# Substitutions in a minibinder against an LprI family protein

The target is a lysozyme inhibitor LprI family protein from Leptothrix ochracea.

Target sequence: MSKSTMIERTSPRLTPLHLVRTLVITSLLTSSVSAFSQRASSGQECFAQGANADARKCLAAMANRSDWVLVQAERDVANSLEQAIEEPMVRQRAVVALESASAAYRRYRQEQCGFQVALAAGGSGATHRRLLCEIALNEERTSQMRSIQGIVQ

Starting binder sequence: SSILEELADLDPNIFTYDEEDGIVFLALESDDDDDDDVAVGRFIAYLESIGFIRNARISDGDDINLAIEIQRSVKPTEEEIAEIFREAGRRLLA

The two are predicted to dock like this:
Amino acid sequence: MSKSTMIERTSPRLTPLHLVRTLVITSLLTSSVSAFSQRASSGQECFAQGANADARKCLAAMANRSDWVLVQAERDVANSLEQAIEEPMVRQRAVVALESASAAYRRYRQEQCGFQVALAAGGSGATHRRLLCEIALNEERTSQMRSIQGIVQ
Amino acid sequence: SSILEELADLDPNIFTYDEEDGIVFLALESDDDDDDDVAVGRFIAYLESIGFIRNARISDGDDINLAIEIQRSVKPTEEEIAEIFREAGRRLLA
Repeated sequence: MSKSTMIERTSPRLTPLHLVRTLVITSLLTSSVSAFSQRASSGQECFAQGANADARKCLAAMANRSDWVLVQAERDVANSLEQAIEEPMVRQRAVVALESASAAYRRYRQEQCGFQVALAAGGSGATHRRLLCEIALNEERTSQMRSIQGIVQ
Repeated sequence: SSILEELADLDPNIFTYDEEDGIVFLALESDDDDDDDVAVGRFIAYLESIGFIRNARISDGDDINLAIEIQRSVKPTEEEIAEIFREAGRRLLA
């Protein structure tokens, strides 16, 4: 007897289902590219023609907003931990760990964005680099918090 | 104070309005002067007095960073916010 059956080729010819899968994947990639382009241009609107003289102020406002959004995302995770974990000592340890990780992130953000300023070598773009760095890191951290919230729930 | 002049000429492109949460994020250049703190306080108090905002927060940085919560009943556009802030700056300079 044998296991000579080649099941992997039961439908070698392109079927309508394969075309639908391809189209769905393409649509998802297109959506991802659009979202990624929006994130890659985070702060880009501050450099629009009408805002060149005030780009720094625009970036500072966006960085402040990005920090506020992160704080809310961190609070949402903490609330989810409070609701999801019944054992008090385990719950307390998880919340303390979140607080510790959040503090470590802010120290990292300060150092990493300070490194970006150092790379500017004292040029006029040093503040722009720092603010863009803060926005990007905060947005990435916010995404991590929302992913964790989804796992905890 | 230089921040009141800055407000009187405010361009909506320099602030960020989070319409969903009703919060305006605005950075103002500071002269590192106690007058700036007083001017910001007068600006916030005026906006509260006319019922346009319900709260504001100030955070440290290279600039004076404001997070201003708009009164929920108001629902303004960005240009309406800019004009109200400009009028506030003009009044407080007078």

All structures and outcomes here are computed predictions, and none has been confirmed by experiment.

## Threonine 16 to valine

What happens when valine replaces Thr16 in the binder's first strand?

Result: Predicted binding improves greatly, and this candidate becomes the parent, the design on which further substitutions are made.

Thr16 only grazes the target's Cys58, Ala61, Met62 and Arg65, whereas Val16 sits snugly against Ala61 and Met62. Valine has nearly the same shape as threonine, with a methyl in place of the hydroxyl. It probably suits this nonpolar patch because it fills the space without burying a polar group.

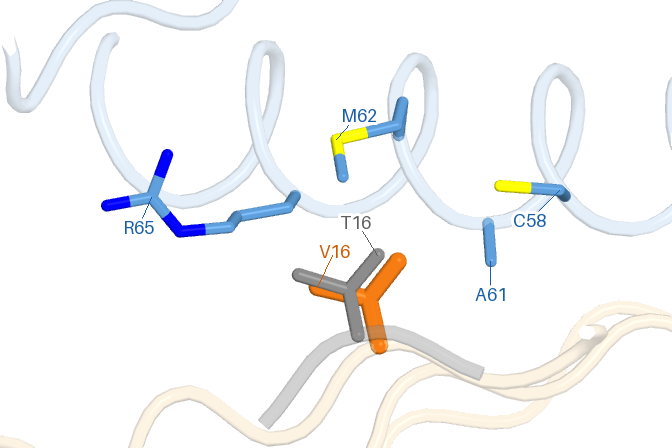
Threonine 16 to valine beside target Cys58, Ala61, Met62 and Arg65, with the old side chain gray, the new one orange and target residues blue. Each close-up shows one of several predicted models, with close polar atoms joined by dashes; the description keeps to bonds found in a majority of the models.

## Glutamate 29 to asparagine, aspartate 63 to glutamate

How does the binder fare with a neutral amide in its second strand and a longer acid in a loop?

Result: Computed binding goes down sharply, and the parent stays.

Glu29 forms a salt bridge with target Arg56 and rests against target Lys57, while Asn29 merely brushes Lys57. Glu63 keeps the bridge that Asp63 makes to Arg56, but the binder docks differently. Losing the charge at position 29 is a plausible cause, though neither substitution is tested alone.

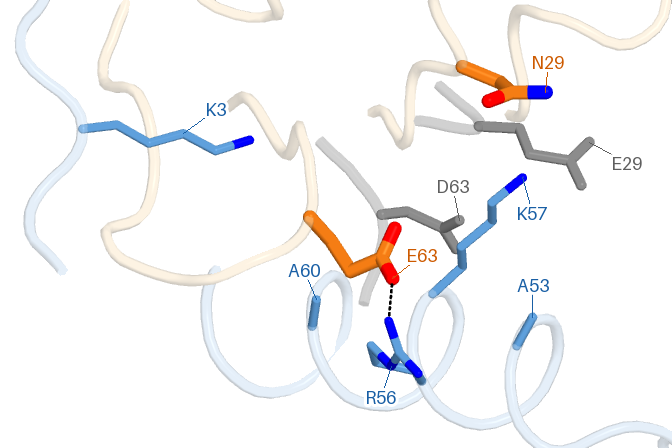
Glutamate 29 to asparagine and aspartate 63 to glutamate near target Arg56 and Lys57, with the old binder overlaid on the new pose.

## Aspartate 21 to tyrosine, isoleucine 23 to valine

What comes of an aromatic ring in a binder loop and a smaller side chain in the second strand?

Result: The pair is predicted to improve binding, and both substitutions enter the parent.

Asp21 hardly reaches target Trp68. Tyr21 lies against the target's Trp68, Val69 and Gln72 and hydrogen bonds to its Arg146, while Val23 preserves isoleucine's contact with Trp68. Broader coverage of this largely nonpolar surface probably helps, although the valine may contribute too.

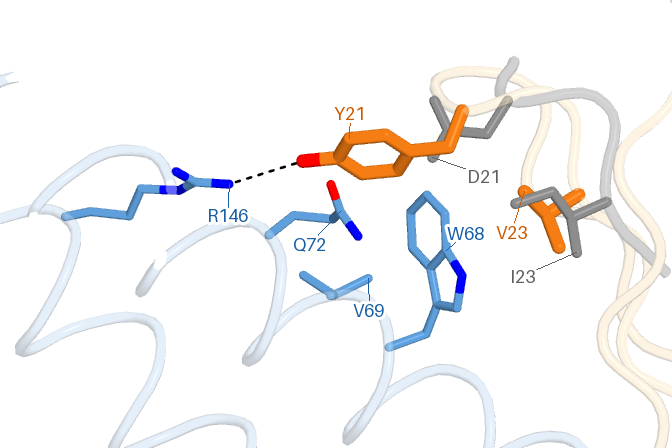
Aspartate 21 to tyrosine and isoleucine 23 to valine, with target Trp68, Val69, Gln72 and Arg146.

## Valine 16 to histidine

How does histidine compare with valine in the binder's first strand?

Result: This candidate is inferior by the score, so Val16 remains.

His16 leans on target Arg65 and hydrogen bonds to it, giving up valine's fit against target Ala61 and Met62. The binder's Arg57, Ala67 and Glu69 gain contact with target Trp68, without making up the difference. A larger, polar ring seems poorly matched to the small nonpolar patch.

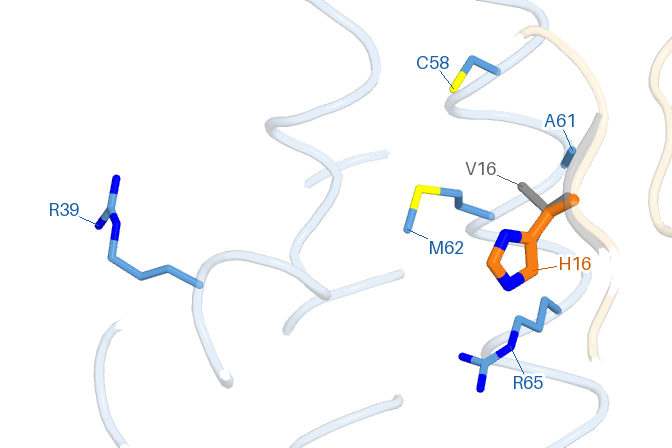
Valine 16 to histidine, with target Ala61, Met62 and Arg65.

## Aspartate 62 to glutamate, glutamate 78 to lysine

What follows from lengthening a loop acid and reversing a charge in the binder's third helix?

Result: Predicted binding is essentially unchanged, and the parent is kept.

Asp62 forms a salt bridge with target Arg130, which fades to a glancing contact with Glu62. Position 78 makes no lasting contact with the target as either residue. This particular bridge may contribute little.

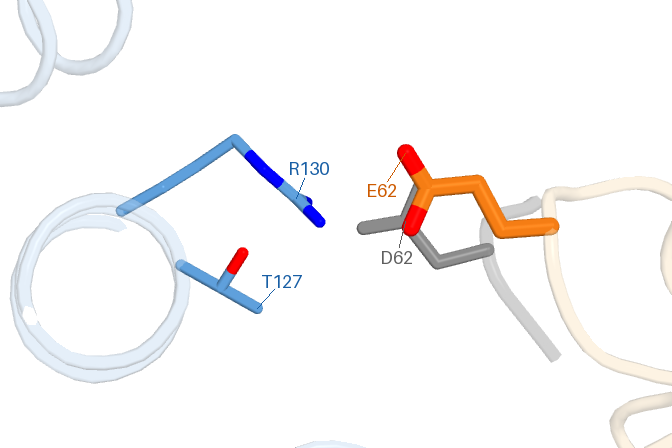
Aspartate 62 to glutamate, with target Thr127 and Arg130.

## Isoleucine 14 to leucine, aspartate 62 to glutamate

What if Glu62 is paired with leucine in another binder loop?

Result: Computed binding holds about level, and neither substitution is retained.

Ile14 rests against target Asp54 and Lys57, while Leu14 keeps only Asp54. Glu62 here bridges to target Arg130 and adds a hydrogen bond to target Thr127, and the binder shifts position. The gains and losses may cancel, or each may be minor.

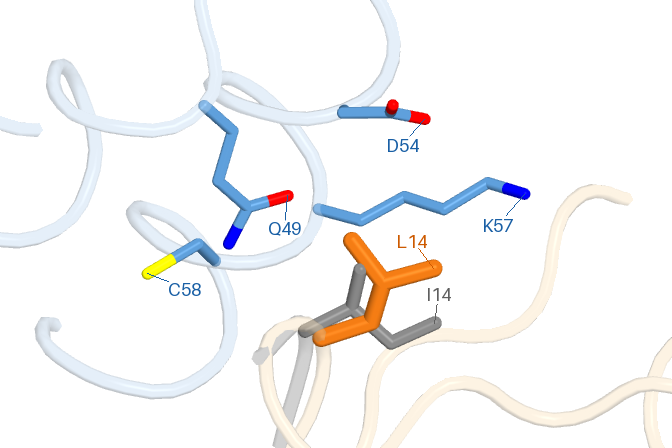
Isoleucine 14 to leucine, with target Gln49, Asp54, Lys57 and Cys58.

## Isoleucine 14 to arginine, alanine 67 to serine

How do a positive charge at loop position 14 and a hydroxyl in the fourth strand affect the binder?

Result: They are expected to reduce affinity, so the parent stands.

Arg14 still lies against target Asp54 and Lys57, but brings its positive charge near that lysine. Ser67 keeps alanine's faint contact with target Asn64 and loses the one with Trp68. Elsewhere, binder Glu29 loses its bridge to target Arg56, and binder Arg57 is no longer near target Arg75. Repulsion from Lys57 could explain the decline, though the serine cannot be excluded.

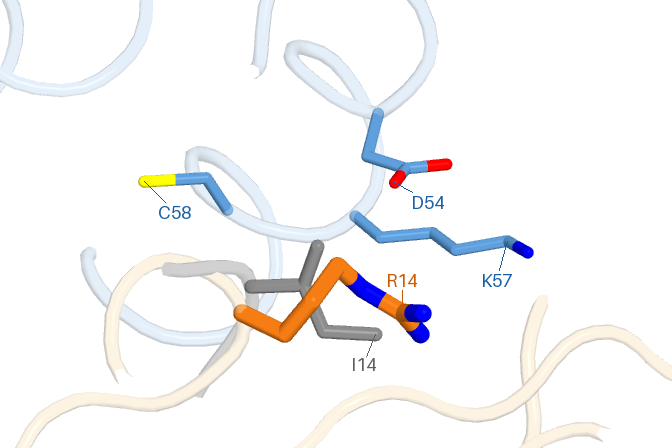
Isoleucine 14 to arginine, with target Asp54, Lys57 and Cys58.

## Arginine 57 to phenylalanine, alanine 67 to leucine

What do these hydrophobic side chains do in the binder's third and fourth strands?

Result: Predicted binding is reduced, and both are set aside.

Binder Arg57 sits near the similarly charged target Arg75. Phe57 removes that pairing but finds no stable partner. Leu67 presses against target Trp68, which alanine only skims. The binder also shifts, bringing its Val16 against target Arg65 and its Asn65 into a hydrogen bond with target Asn64. These contacts look favorable and do not explain the loss.

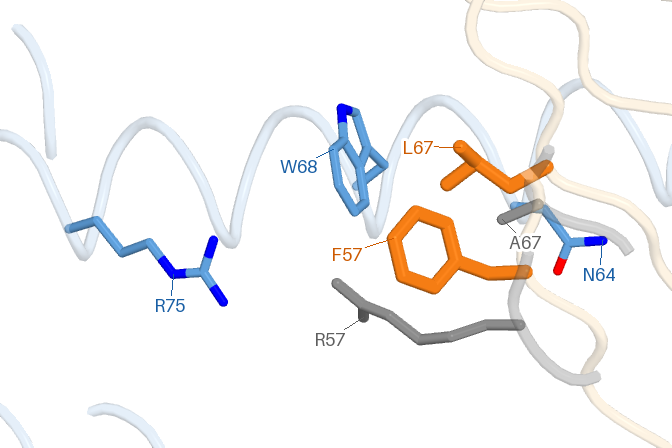
Arginine 57 to phenylalanine and alanine 67 to leucine, with target Asn64, Trp68 and Arg75.

## Glutamate 6 to glycine, valine 16 to leucine

What is the effect of removing a side chain from the binder's first helix and enlarging one in its first strand?

Result: The combination is predicted to impair binding, leaving the parent in place.

Gly6 loses the salt bridge to target Lys57. Leu16 keeps target Ala61 and Met62 and also reaches Arg65. Binder Arg57 leaves target Arg75 for the target's Asn64, Asp67 and Trp68. Glycine may loosen the helix, or leucine may be too bulky for its site, and this candidate cannot distinguish the two.

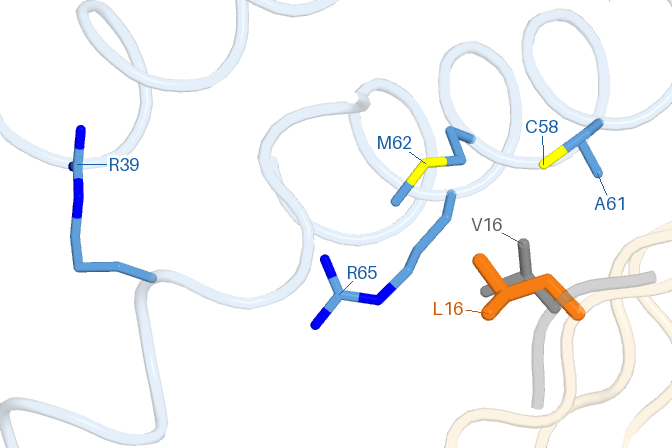
Valine 16 to leucine, with target Ala61, Met62 and Arg65.

## Isoleucine 14 to leucine, tyrosine 21 to serine

How does the binder respond to leucine and serine at these loop positions?

Result: Computed binding goes down, and the parent carries on.

Ser21 retains only a trace of contact with target Trp68, losing Val69, Gln72 and the hydrogen bond to Arg146. Leu14 again lets go of target Lys57. Binder Arg57 moves from target Arg75 to Trp68, joined by binder Ala67 and Glu69. Since Leu14 is tolerated alongside Glu62, the missing bulk at position 21 is the likelier cause.

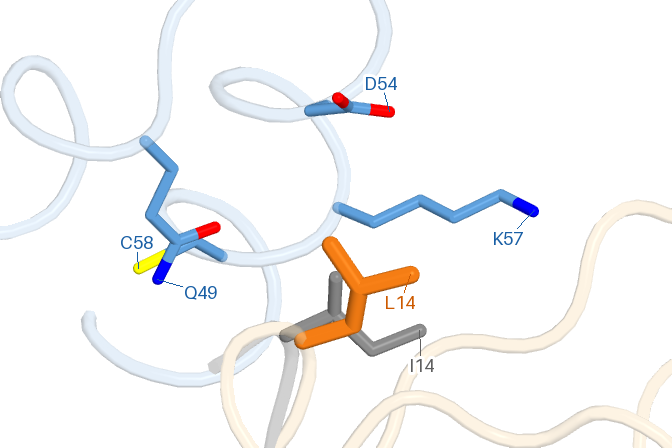
Isoleucine 14 to leucine, with target Asp54 and Lys57.

## Aspartate 62 to glutamate

What does this binder loop substitution do on its own?

Result: It is roughly equivalent by the score, and Asp62 stays.

Both acids form a salt bridge with target Arg130. Together with the earlier Glu62 candidates, this suggests that the loop accommodates an extra methylene group without profiting from it.

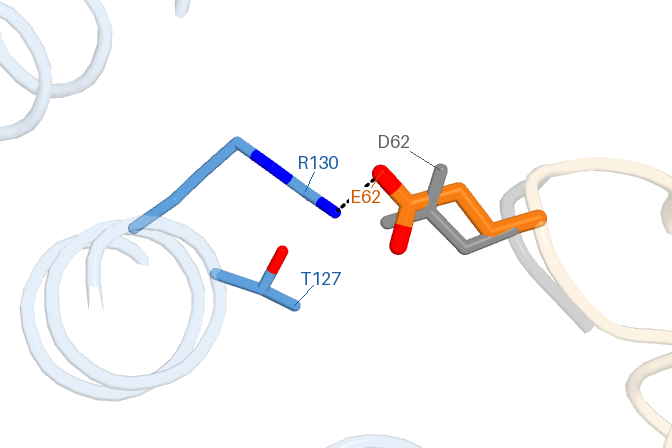
Aspartate 62 to glutamate beside target Thr127 and Arg130.

## Aspartate 18 to glutamate, aspartate 62 to tyrosine

What about a longer acid in the binder's first strand with an aromatic ring at loop position 62?

Result: Affinity is expected to fall, so neither is adopted.

Glu18 keeps the salt bridge to target Arg65 but lacks aspartate's close fit against it. Tyr62 lies along target Arg130 with no charge to pair with it. Binder Tyr21 loses its hydrogen bond to target Arg146, while binder Asn65 gains contact with target Asn64 and the backbone of Ala60. Any of the losses could be responsible.

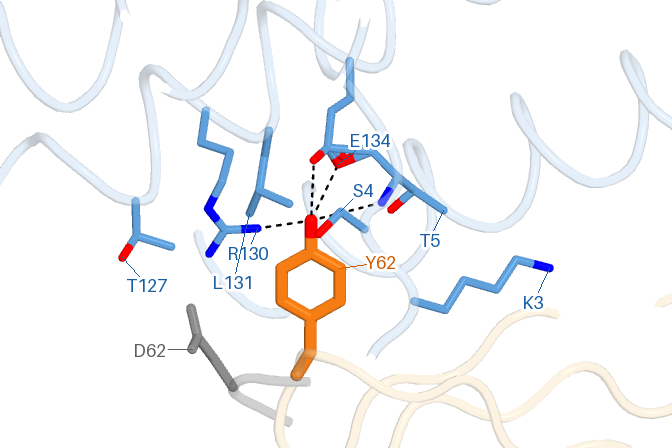
Aspartate 62 to tyrosine, with target Thr127, Arg130, Leu131 and Glu134.

## Glutamate 6 to aspartate, arginine 57 to phenylalanine

How does a shorter acid in the binder's first helix combine with phenylalanine in its third strand?

Result: Predicted binding is much the same, and the parent is retained.

Asp6 scarcely reaches target Lys57, so the salt bridge disappears. Phe57 again removes the positive charge near target Arg75 without engaging the target. A lost attraction may offset a relieved repulsion, or neither may matter much.

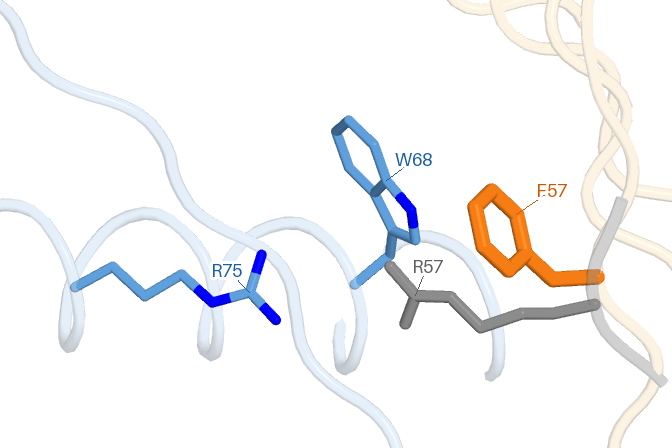
Arginine 57 to phenylalanine, with target Trp68 and Arg75.

## Glutamate 6 to aspartate, leucine 66 to arginine

What happens when Asp6 comes with an arginine in the binder's fourth strand?

Result: This candidate is far inferior by the score and is dropped.

Asp6 loses hold of target Lys57, while Arg66 preserves leucine's backbone hydrogen bond to target Asn64. Salt bridges from binder Glu29 to target Lys57 and binder Asp63 to target Arg56 vanish. Binder Ala27 moves from target Lys57 to Ala60, and binder Ser59 hydrogen bonds to Asn64. Because Asp6 is tolerated with Phe57, suspicion falls on Arg66, or the combination, perhaps through indirect disruption of these charge pairs.

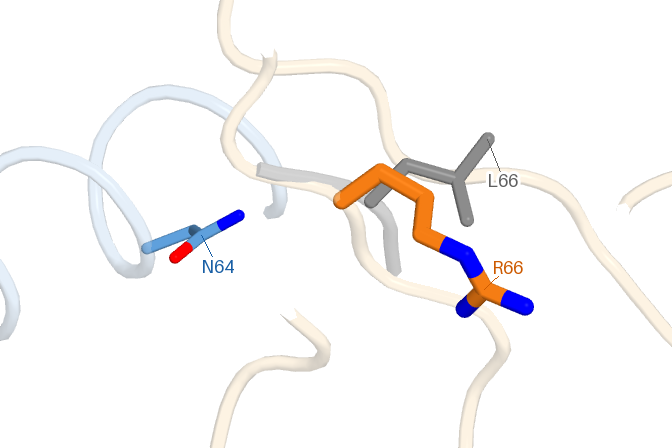
Leucine 66 to arginine, with target Asn64.

## Alanine 27 to phenylalanine

How does a large ring compare with a methyl group in the binder's second strand?

Result: Computed binding hardly moves, and Ala27 is kept.

Phe27 extends alanine's contact with target Lys57 to Ala60, and binder Asn65 settles against target Asn64 with a hydrogen bond. However, binder Glu29 and Asp63 lose their respective bridges to target Lys57 and Arg56. The added contact may compensate for the lost charge pairing.

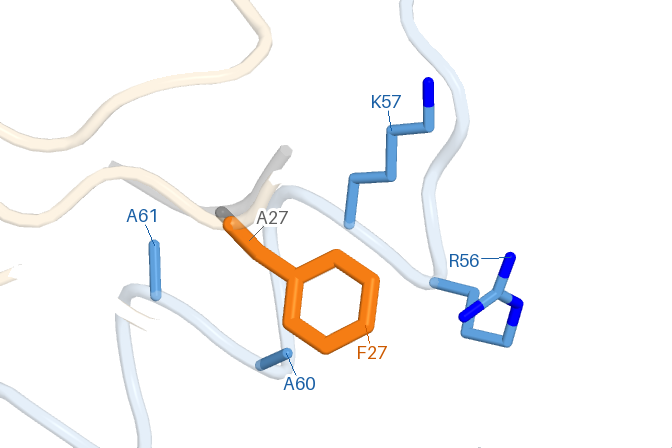
Alanine 27 to phenylalanine, with target Arg56, Lys57, Ala60 and Ala61.

## Leucine 66 to valine

What does a smaller hydrophobic residue do in the binder's fourth strand?

Result: Predicted binding is about unchanged, so Leu66 remains.

The backbone hydrogen bond to target Asn64 gives way to a light touch. Arg66 keeps that bond in a candidate that fares much worse, so nonpolar character may matter more here than the bond does.

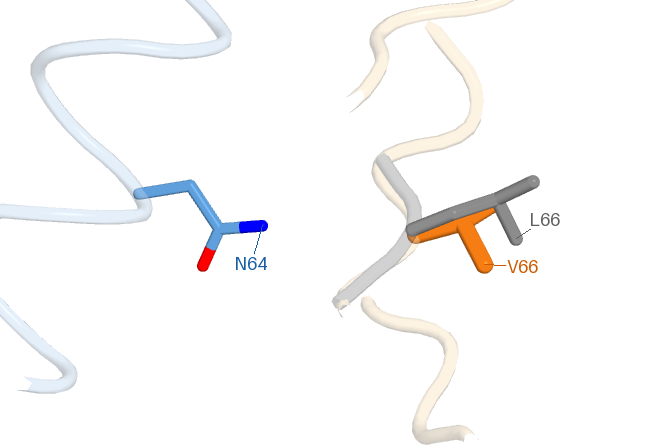
Leucine 66 to valine, with target Asn64.

## Glutamate 6 to glutamine, tyrosine 21 to leucine

How does the binder fare with an amide in its first helix and an aliphatic side chain at loop position 21?

Result: Expected affinity stays about level, and the parent is unchanged.

Gln6 replaces the salt bridge to target Lys57 with a hydrogen bond. Leu21 covers target Trp68 but gives up Val69, Gln72 and Arg146, while binder Arg57, Ala67 and Glu69 also close in on Trp68. Compared with the aspartate and serine candidates, this suggests that covering Trp68 is the main job of position 21.

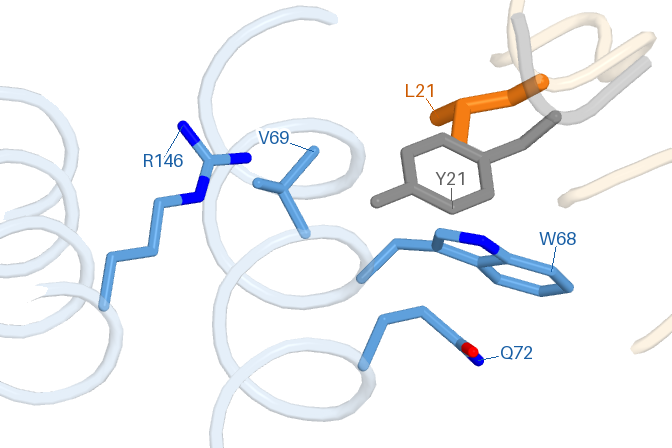
Tyrosine 21 to leucine, with target Trp68, Val69, Gln72 and Arg146.

## The resulting design

The best design overall carries threonine 16 to valine, aspartate 21 to tyrosine and isoleucine 23 to valine. Its predicted binding is far better than that of the starting binder, and its interface is modelled with confidence.

Final binder sequence: SSILEELADLDPNIFVYDEEYGVVFLALESDDDDDDDVAVGRFIAYLESIGFIRNARISDGDDINLAIEIQRSVKPTEEEIAEIFREAGRRLLA

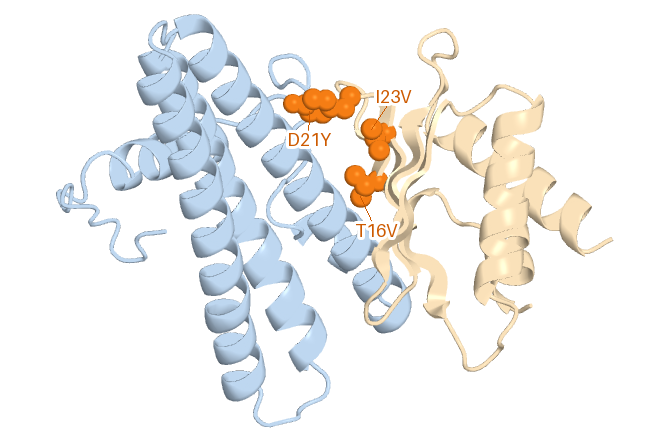
The whole final complex, with the target pale blue, the binder pale orange and side chains that differ from the start as orange spheres.

## What this target wants from a binder

The predictions favor a nonpolar center flanked by acids. The clearest preference is for a compact hydrophobic residue at binder position 16, with valine against target Ala61 and Met62. Target Trp68 appears to want a sizeable partner at position 21, either tyrosine or, alongside Gln6, leucine. Binder Val23 and Phe25 also cover Trp68, although Phe25 is never varied.

Around this center, binder Asp18 pairs with target Arg65, Glu29 with target Arg56 and Lys57, and Asp63 with target Arg56, and the predictions support keeping these acids. Position 62 accepts either acid opposite target Arg130, and position 6 tolerates aspartate or glutamine in some combinations. Nonpolar residues suit binder positions 14, 27 and 66.

The predictions disfavor threonine or histidine at position 16. Less certainly, because the evidence comes from paired substitutions, they argue against small polar residues at 21, arginine at 14 or 66, and removing the charge at 29. Extra contacts alone are a poor guide, since several candidates gain them while computed binding stays level or falls.